Designing a minibinder against a bacterial NUDIX domain-containing protein

Target sequence: MSEQHMRDPLPANPRRASRIILIGPGRRVLYLRAQEPQSGKVFWVMPGGGLEGAETFEQAAIRELDEEVGCPFTLGPCVWIRRHRHLWNGRPADQVERFFVAHTETWVMNPASQDAYITDHKWWTLDQLKSSREEFAPRSVSELLPDVLKGHYPSEPLDCGV

Starting binder: SEPERLVEEGQALYAELRKYKAPRAREAHLALRLEVRAIDMLDYRPKVREEAKKQMAEARAVLAELQ

Structure prediction before any mutation:
């Protein structure tokens, strides 16, 4: 009958989050390795997180880079968006995400904090992303990333899928 | 709901802590942020919610001393 998740219903509005396509030396992109506590499932996610208070998506992107990466950066435009419904910790999640391009001159990180489910990081080349059997968010990253690496940004953010 | 309230209140508290340079403020900010972000990511286990409440109380105590 009654499940714990039934007492705490999904928020009425989707969670809004910013993600950062952080491009470092050698055209490598930073991914963080996530391991879901309940299932042990591993996947790779770009730095980012939910908006806090009255933040804009851009303000949240800047804050998340400072907190999760801690390197100097130059923030560029939003190039991708997605609406993403999934299960996390056995609960329905519904997120709207905006992906911003950013550039840094270093692979050295100095994060202020790291979420409990983050277990590692790696700076990936496009070729590594294409050849990997790992799960990445968004799944189409290897197909979408070439234009971003070339600095060829869409006039409107692309729906990047799940 | 309690999870939504914990996130809203917790975020407000660690935003206030972020204004101070004192090591105690930084420590309290990071400890609270960890739990609040877990709840924001739908980790509603009682253990996490109770730890968040504990960290919120600590954050309030630290702010009271700094203000």

None of these binders was made or assayed, so every structure and binding effect here is a computed prediction.

After R24E and I39V in round 1, the binder was predicted to bind far more loosely. Both positions lay in its second helix, and neither had steadily touched the target. The variant could not be placed reliably, and the contacts did not explain why. The starting binder remained the working design.

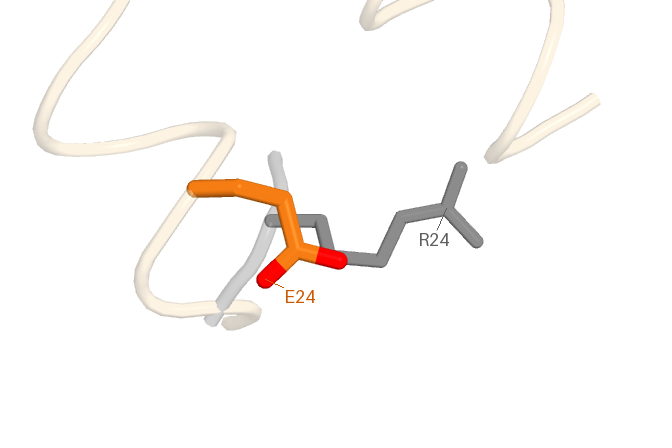
R24E, with no target residue near enough to draw; close-ups show old side chains in gray, new ones in orange and target residues in blue. The close-ups each come from a single predicted structure, whose polar contacts are dashed; the text goes by what most predictions agree on, which may be fewer bonds.

Round 2's mutant, R37K with L42R, was classed as strongly affinity-reducing in the model, with no dependable binding pose. R37, in helix 2, had formed salt bridges with the target's E64, E68 and D115, while L42, in the following loop, had rested against target R91 and A93. Lysine may have bridged those acids less well, and the new arginine may have repelled R91.

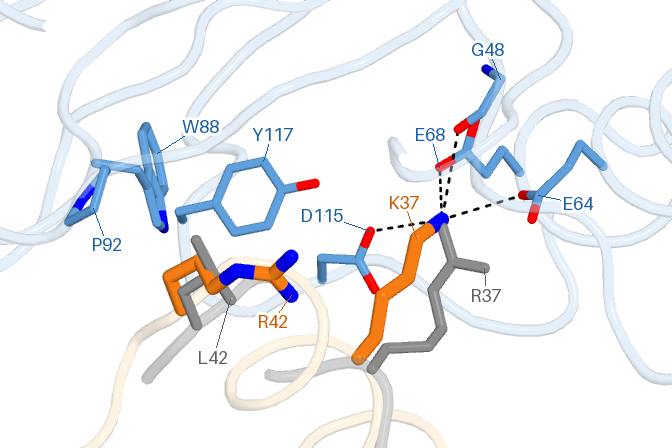
R37K and L42R, with target residues including E64, E68, W88 and D115.

The predicted consequence of Y14R, L30Y and M56I in round 3 was roughly preserved binding. In helix 1, R14 traded the tyrosine's hydrogen bond to target E52 for salt bridges with E52 and E67, but sat near the target's positive R63. In helix 2, Y30 kept the leucine's contact with target A112 and also reached E67 and S113. Position 56, in helix 3, stayed off the interface, and binder L34 lost contact with target D115. The working design was unchanged.

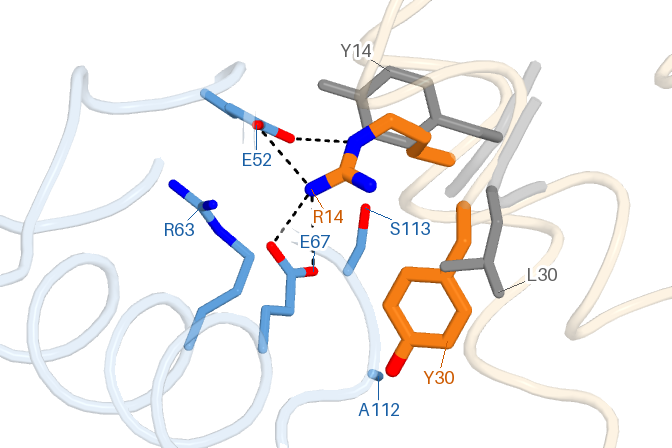
Y14R and L30Y, with target E52, R63, E67, A112 and S113.

As a result of R37S and M41L in round 4, much of the predicted affinity was lost, and the binding mode became uncertain. Serine lacked the charge and reach for R37's salt bridges. M41, at the end of helix 2, had lain against target W88, where a branched leucine may have fitted less well.

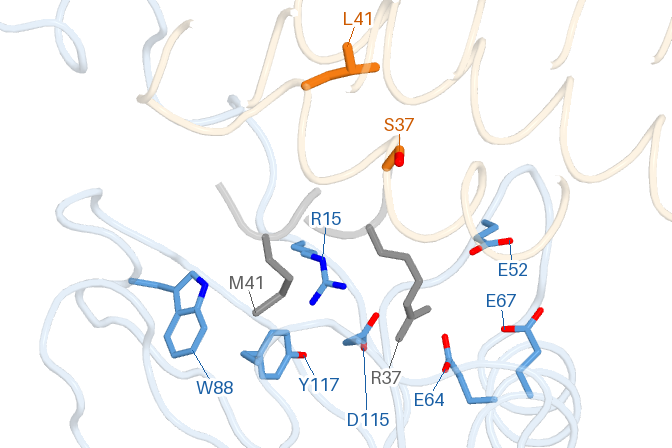
R37S and M41L laid onto the earlier design's pose, with target residues including E64, W88 and D115.

What Q11D and D40R did in round 5 was sharply reduce predicted binding, leaving no trustworthy pose. Q11, in helix 1, had touched target E52, and D40, in helix 2, had formed a salt bridge with target R15. Each substitution would have put like charges together, so either could have been responsible.

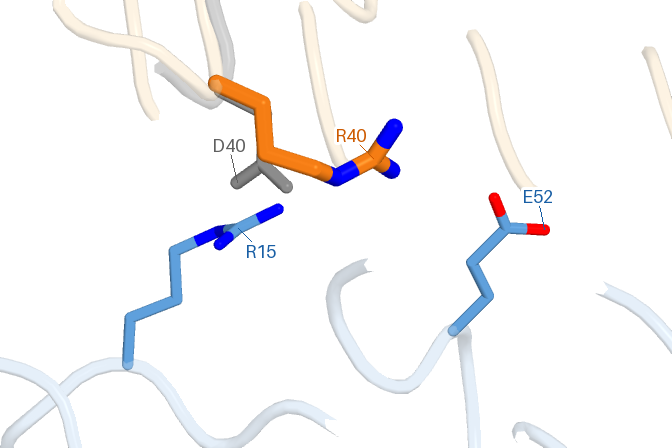
D40R laid onto the earlier design's pose, with target R15 and E52.

After Y14R, L30Y and R49L in round 6, the binder was predicted to bind tighter. R14 again paired with target E52 and E67, and Y30 again covered E67, A112 and S113. Binder Q11 gained a hydrogen bond to the target's G53 backbone, R18 gained a salt bridge with target E55, and R33 settled against target S113 and away from R63. The only difference from round 3 was R49L in place of M56I, both in helix 3 and off the interface, so their influence was presumably indirect. This became the working design.

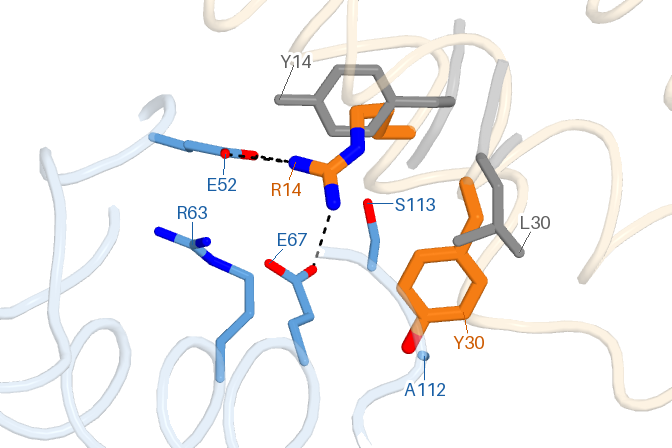
L30Y and Y14R, with target E52, R63, E67, A112 and S113.

Round 7 combined R14K, R37K and Y44E, and the predicted classification was strongly affinity-reducing. No convincing complex emerged. Both arginines had bridged several target acids, which lysine's compact amine may do less well than a broad guanidinium group. Y44E also removed a ring in the binder's loop that had leaned on target R91.

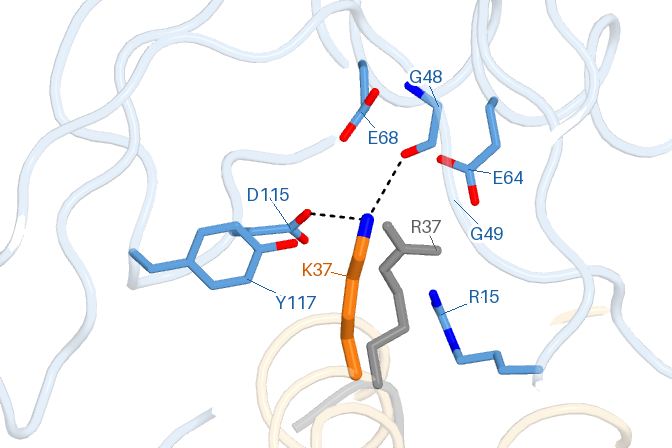
R37K, with target residues including G48, E64, E68 and D115.

The consequence of R14N, L34V and R37E in round 8 was greatly weakened binding in the model, with no reliable placement. Asparagine could not keep R14's salt bridges, and E37 would have brought negative charge to target E64, E68 and D115. L34, in helix 2, had only grazed target S113 and Q114, so the charge changes seemed the likelier cause.

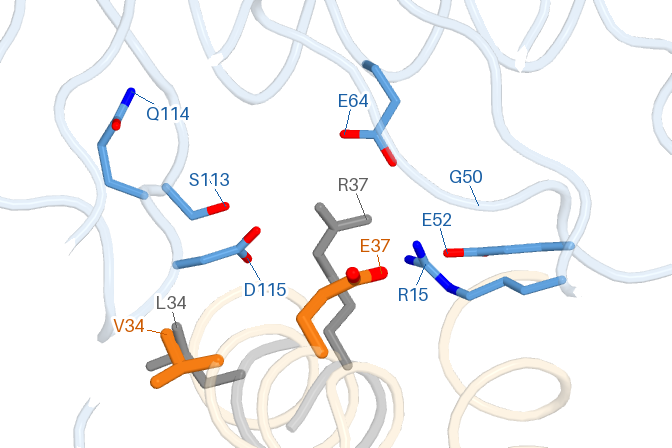
R37E and L34V, with target residues including E64, S113, Q114 and D115.

With H29Y and I39V in round 9, predicted affinity was gained. In helix 2, H29 had merely brushed target E67, whereas the longer tyrosine lay against it and made a hydrogen bond. Position 39 stayed off the interface, and binder R18 lost its salt bridge to target E55. The tyrosine was the plausible contributor, though it was not tested alone. Tolerance of V39 here also cast suspicion on R24E in round 1. Both substitutions joined the working design.

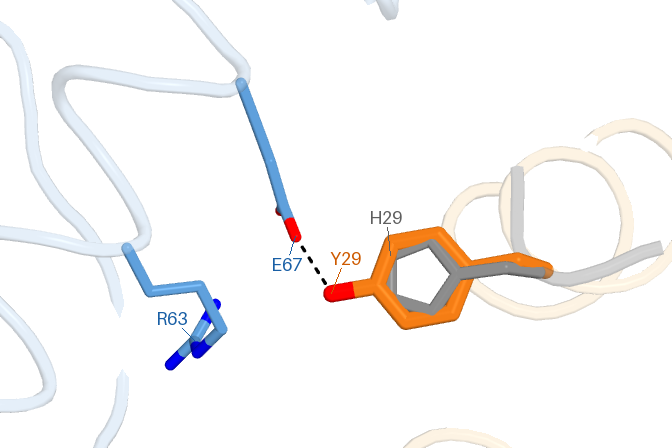
H29Y, with target R63 and E67.

What D40L and Y44K did in round 10 was cut predicted binding drastically, leaving the pose unresolved. Leucine gave up the salt bridge to target R15, and lysine replaced the ring beside target R91 with a like charge. As in round 5, losing the acid at position 40 may have mattered.

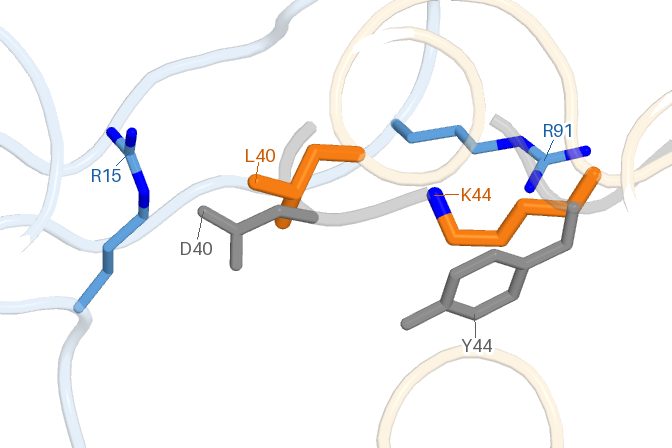
D40L and Y44K, with target R15 and R91.

After R37K and Y44D in round 11, the binder was expected to bind much more loosely. K37 kept the arginine's hydrogen bond to the target's G48 backbone and its salt bridges with E68 and D115, but lost E64. D44 swapped the ring contact with target R91 for a salt bridge. Binder R33 also let go of target S113, and M41 lost a backbone hydrogen bond to target N89. Keeping the positive charge at 37 and adding a charge pair at 44 apparently could not replace the original fit.

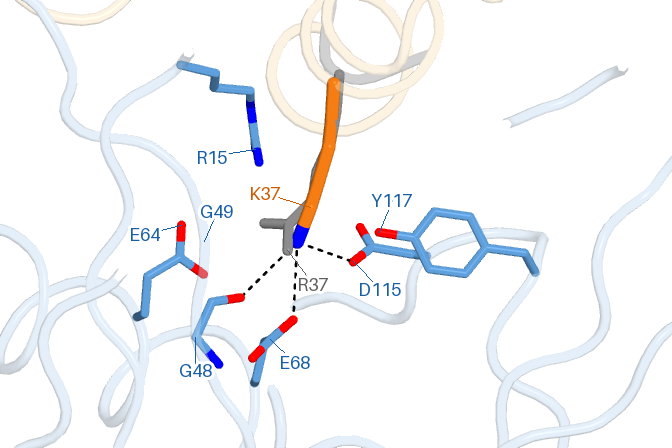
R37K, with target residues including G48, E64, E68 and D115.

Round 12's mutant, R33H with L34F, was predicted to be strongly affinity-reducing and could not be positioned with confidence. R33, in helix 2, had formed salt bridges with target E64, E67, E68 and D115 and a hydrogen bond with S113. A shorter, mostly neutral histidine was unlikely to sustain that network. Phenylalanine may also have crowded target residues 113 to 115, which L34 had only skimmed.

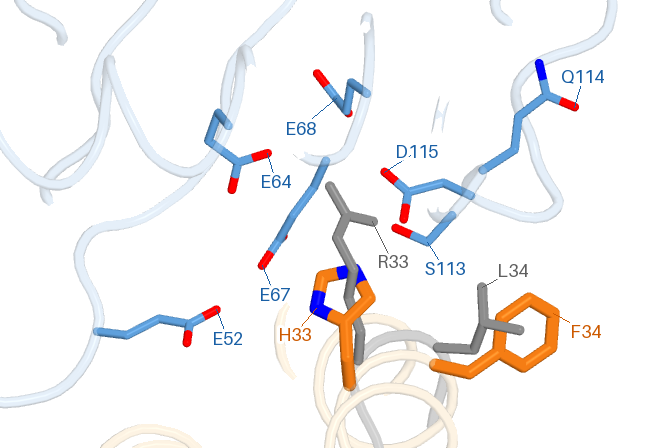
R33H and L34F, with target residues including E64, E67, E68, S113 and D115.

The modelled consequence of Y29H, Y30K and V39I in round 13 was much weaker binding. H29 lost the hydrogen bond to target E67, and K30 touched only A112, giving up E67 and S113. Position 39 still made no lasting contact, and binder Q11 lost its hydrogen bond to target G53. Since this undid round 9 as well as changing position 30, it suggested that the tyrosines mattered without separating their roles.

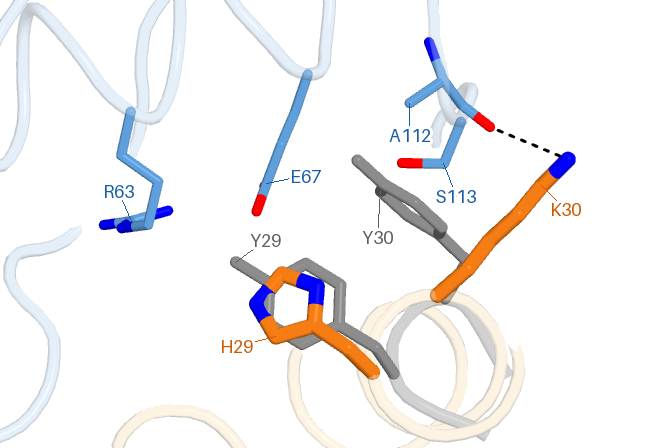
Y30K and Y29H, with target R63, E67, A112 and S113.

As a result of K47E and M56I in round 14, affinity was predicted to rise. Neither helix 3 position touched the target steadily before or after, although binder M41 gained contact with target Y117. A small shift in how the helices sat together was possible, but the contacts did not establish a cause. Both substitutions entered the working design.

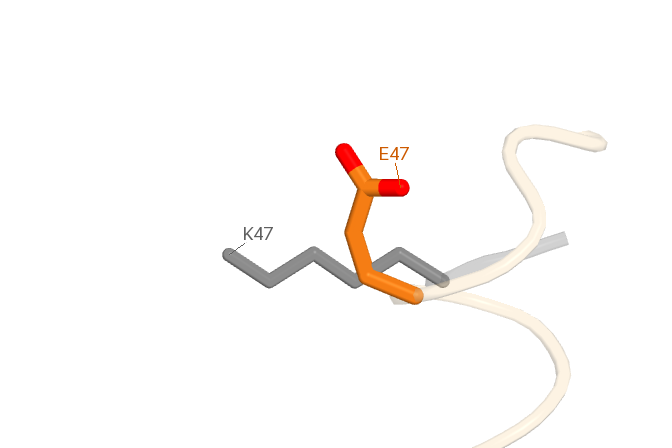
K47E, with no target residue near enough to draw.

What L34K and E35Y did in round 15, basically, was leave predicted binding as it was. In helix 2, position 34 lost its faint contact with target Q114, and position 35 stayed clear of the target. Both seemed peripheral, and neither substitution was kept.

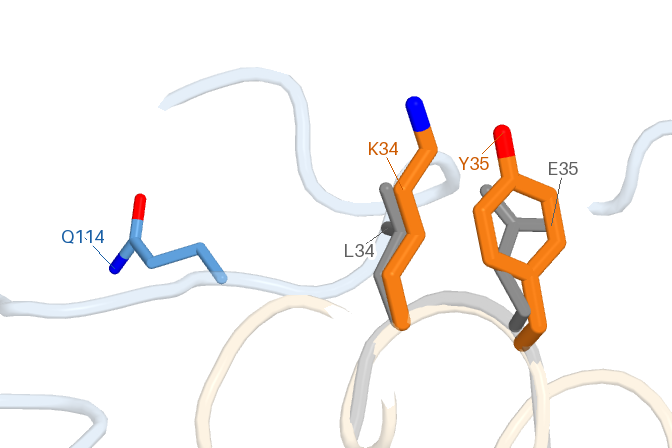
L34K and E35Y, with target Q114.

After R18N and R37G in round 16, the binder was predicted to bind far more loosely. R18, in helix 1, had lain against target R63 despite their like charges, and asparagine lost that contact. Glycine erased R37's salt bridges and its hydrogen bond to target G48, and may have destabilized the helix. Position 37 was the stronger suspect, though it was never changed alone.

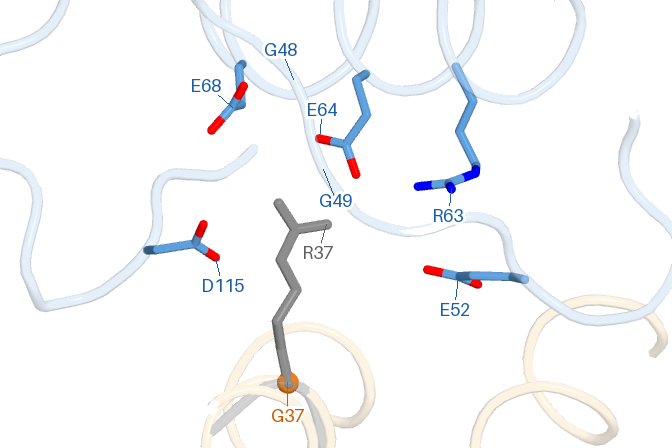
R37G, with target residues including G48, E64, E68 and D115.

The best design overall came from round 14 and carried Y14R, H29Y, L30Y, I39V, K47E, R49L and M56I. It was predicted to bind far better than the start, with a confidently modelled interface.

Final binder: SEPERLVEEGQALRAELRKYKAPRAREAYYALRLEVRAVDMLDYRPEVLEEAKKQIAEARAVLAELQ

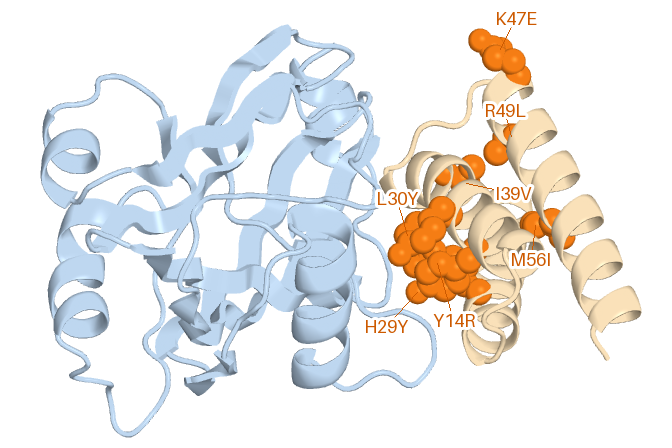
The whole final complex, with the target in pale blue, the binder in pale orange and side chains that differ from the start as orange spheres.

For this target, the predictions favor arginines at binder positions 33 and 37, facing the acidic patch of E64, E67, E68 and D115. Every variant that replaced either fared far worse, even with lysine at 37, though each carried other substitutions. They also favor arginine at 14 for target E52 and E67, tyrosines at 29 and 30 around E67, A112 and S113, and aspartate at 40 opposite R15. Beyond that, the modelled interface rests on M41 against target W88 and Y117, L42 against R91 and A93, and Y44 against R91, with Q11 and R18 touching E52 and R63.

The predictions argue against shortening the central arginines, putting acids at 11 or 37, removing the acid at 40, or placing charged residues at 42 or 44. Positions 34 and 35 looked forgiving of lysine and tyrosine. Substitutions away from the interface accompanied both predicted gains and losses, so they should not be assumed neutral.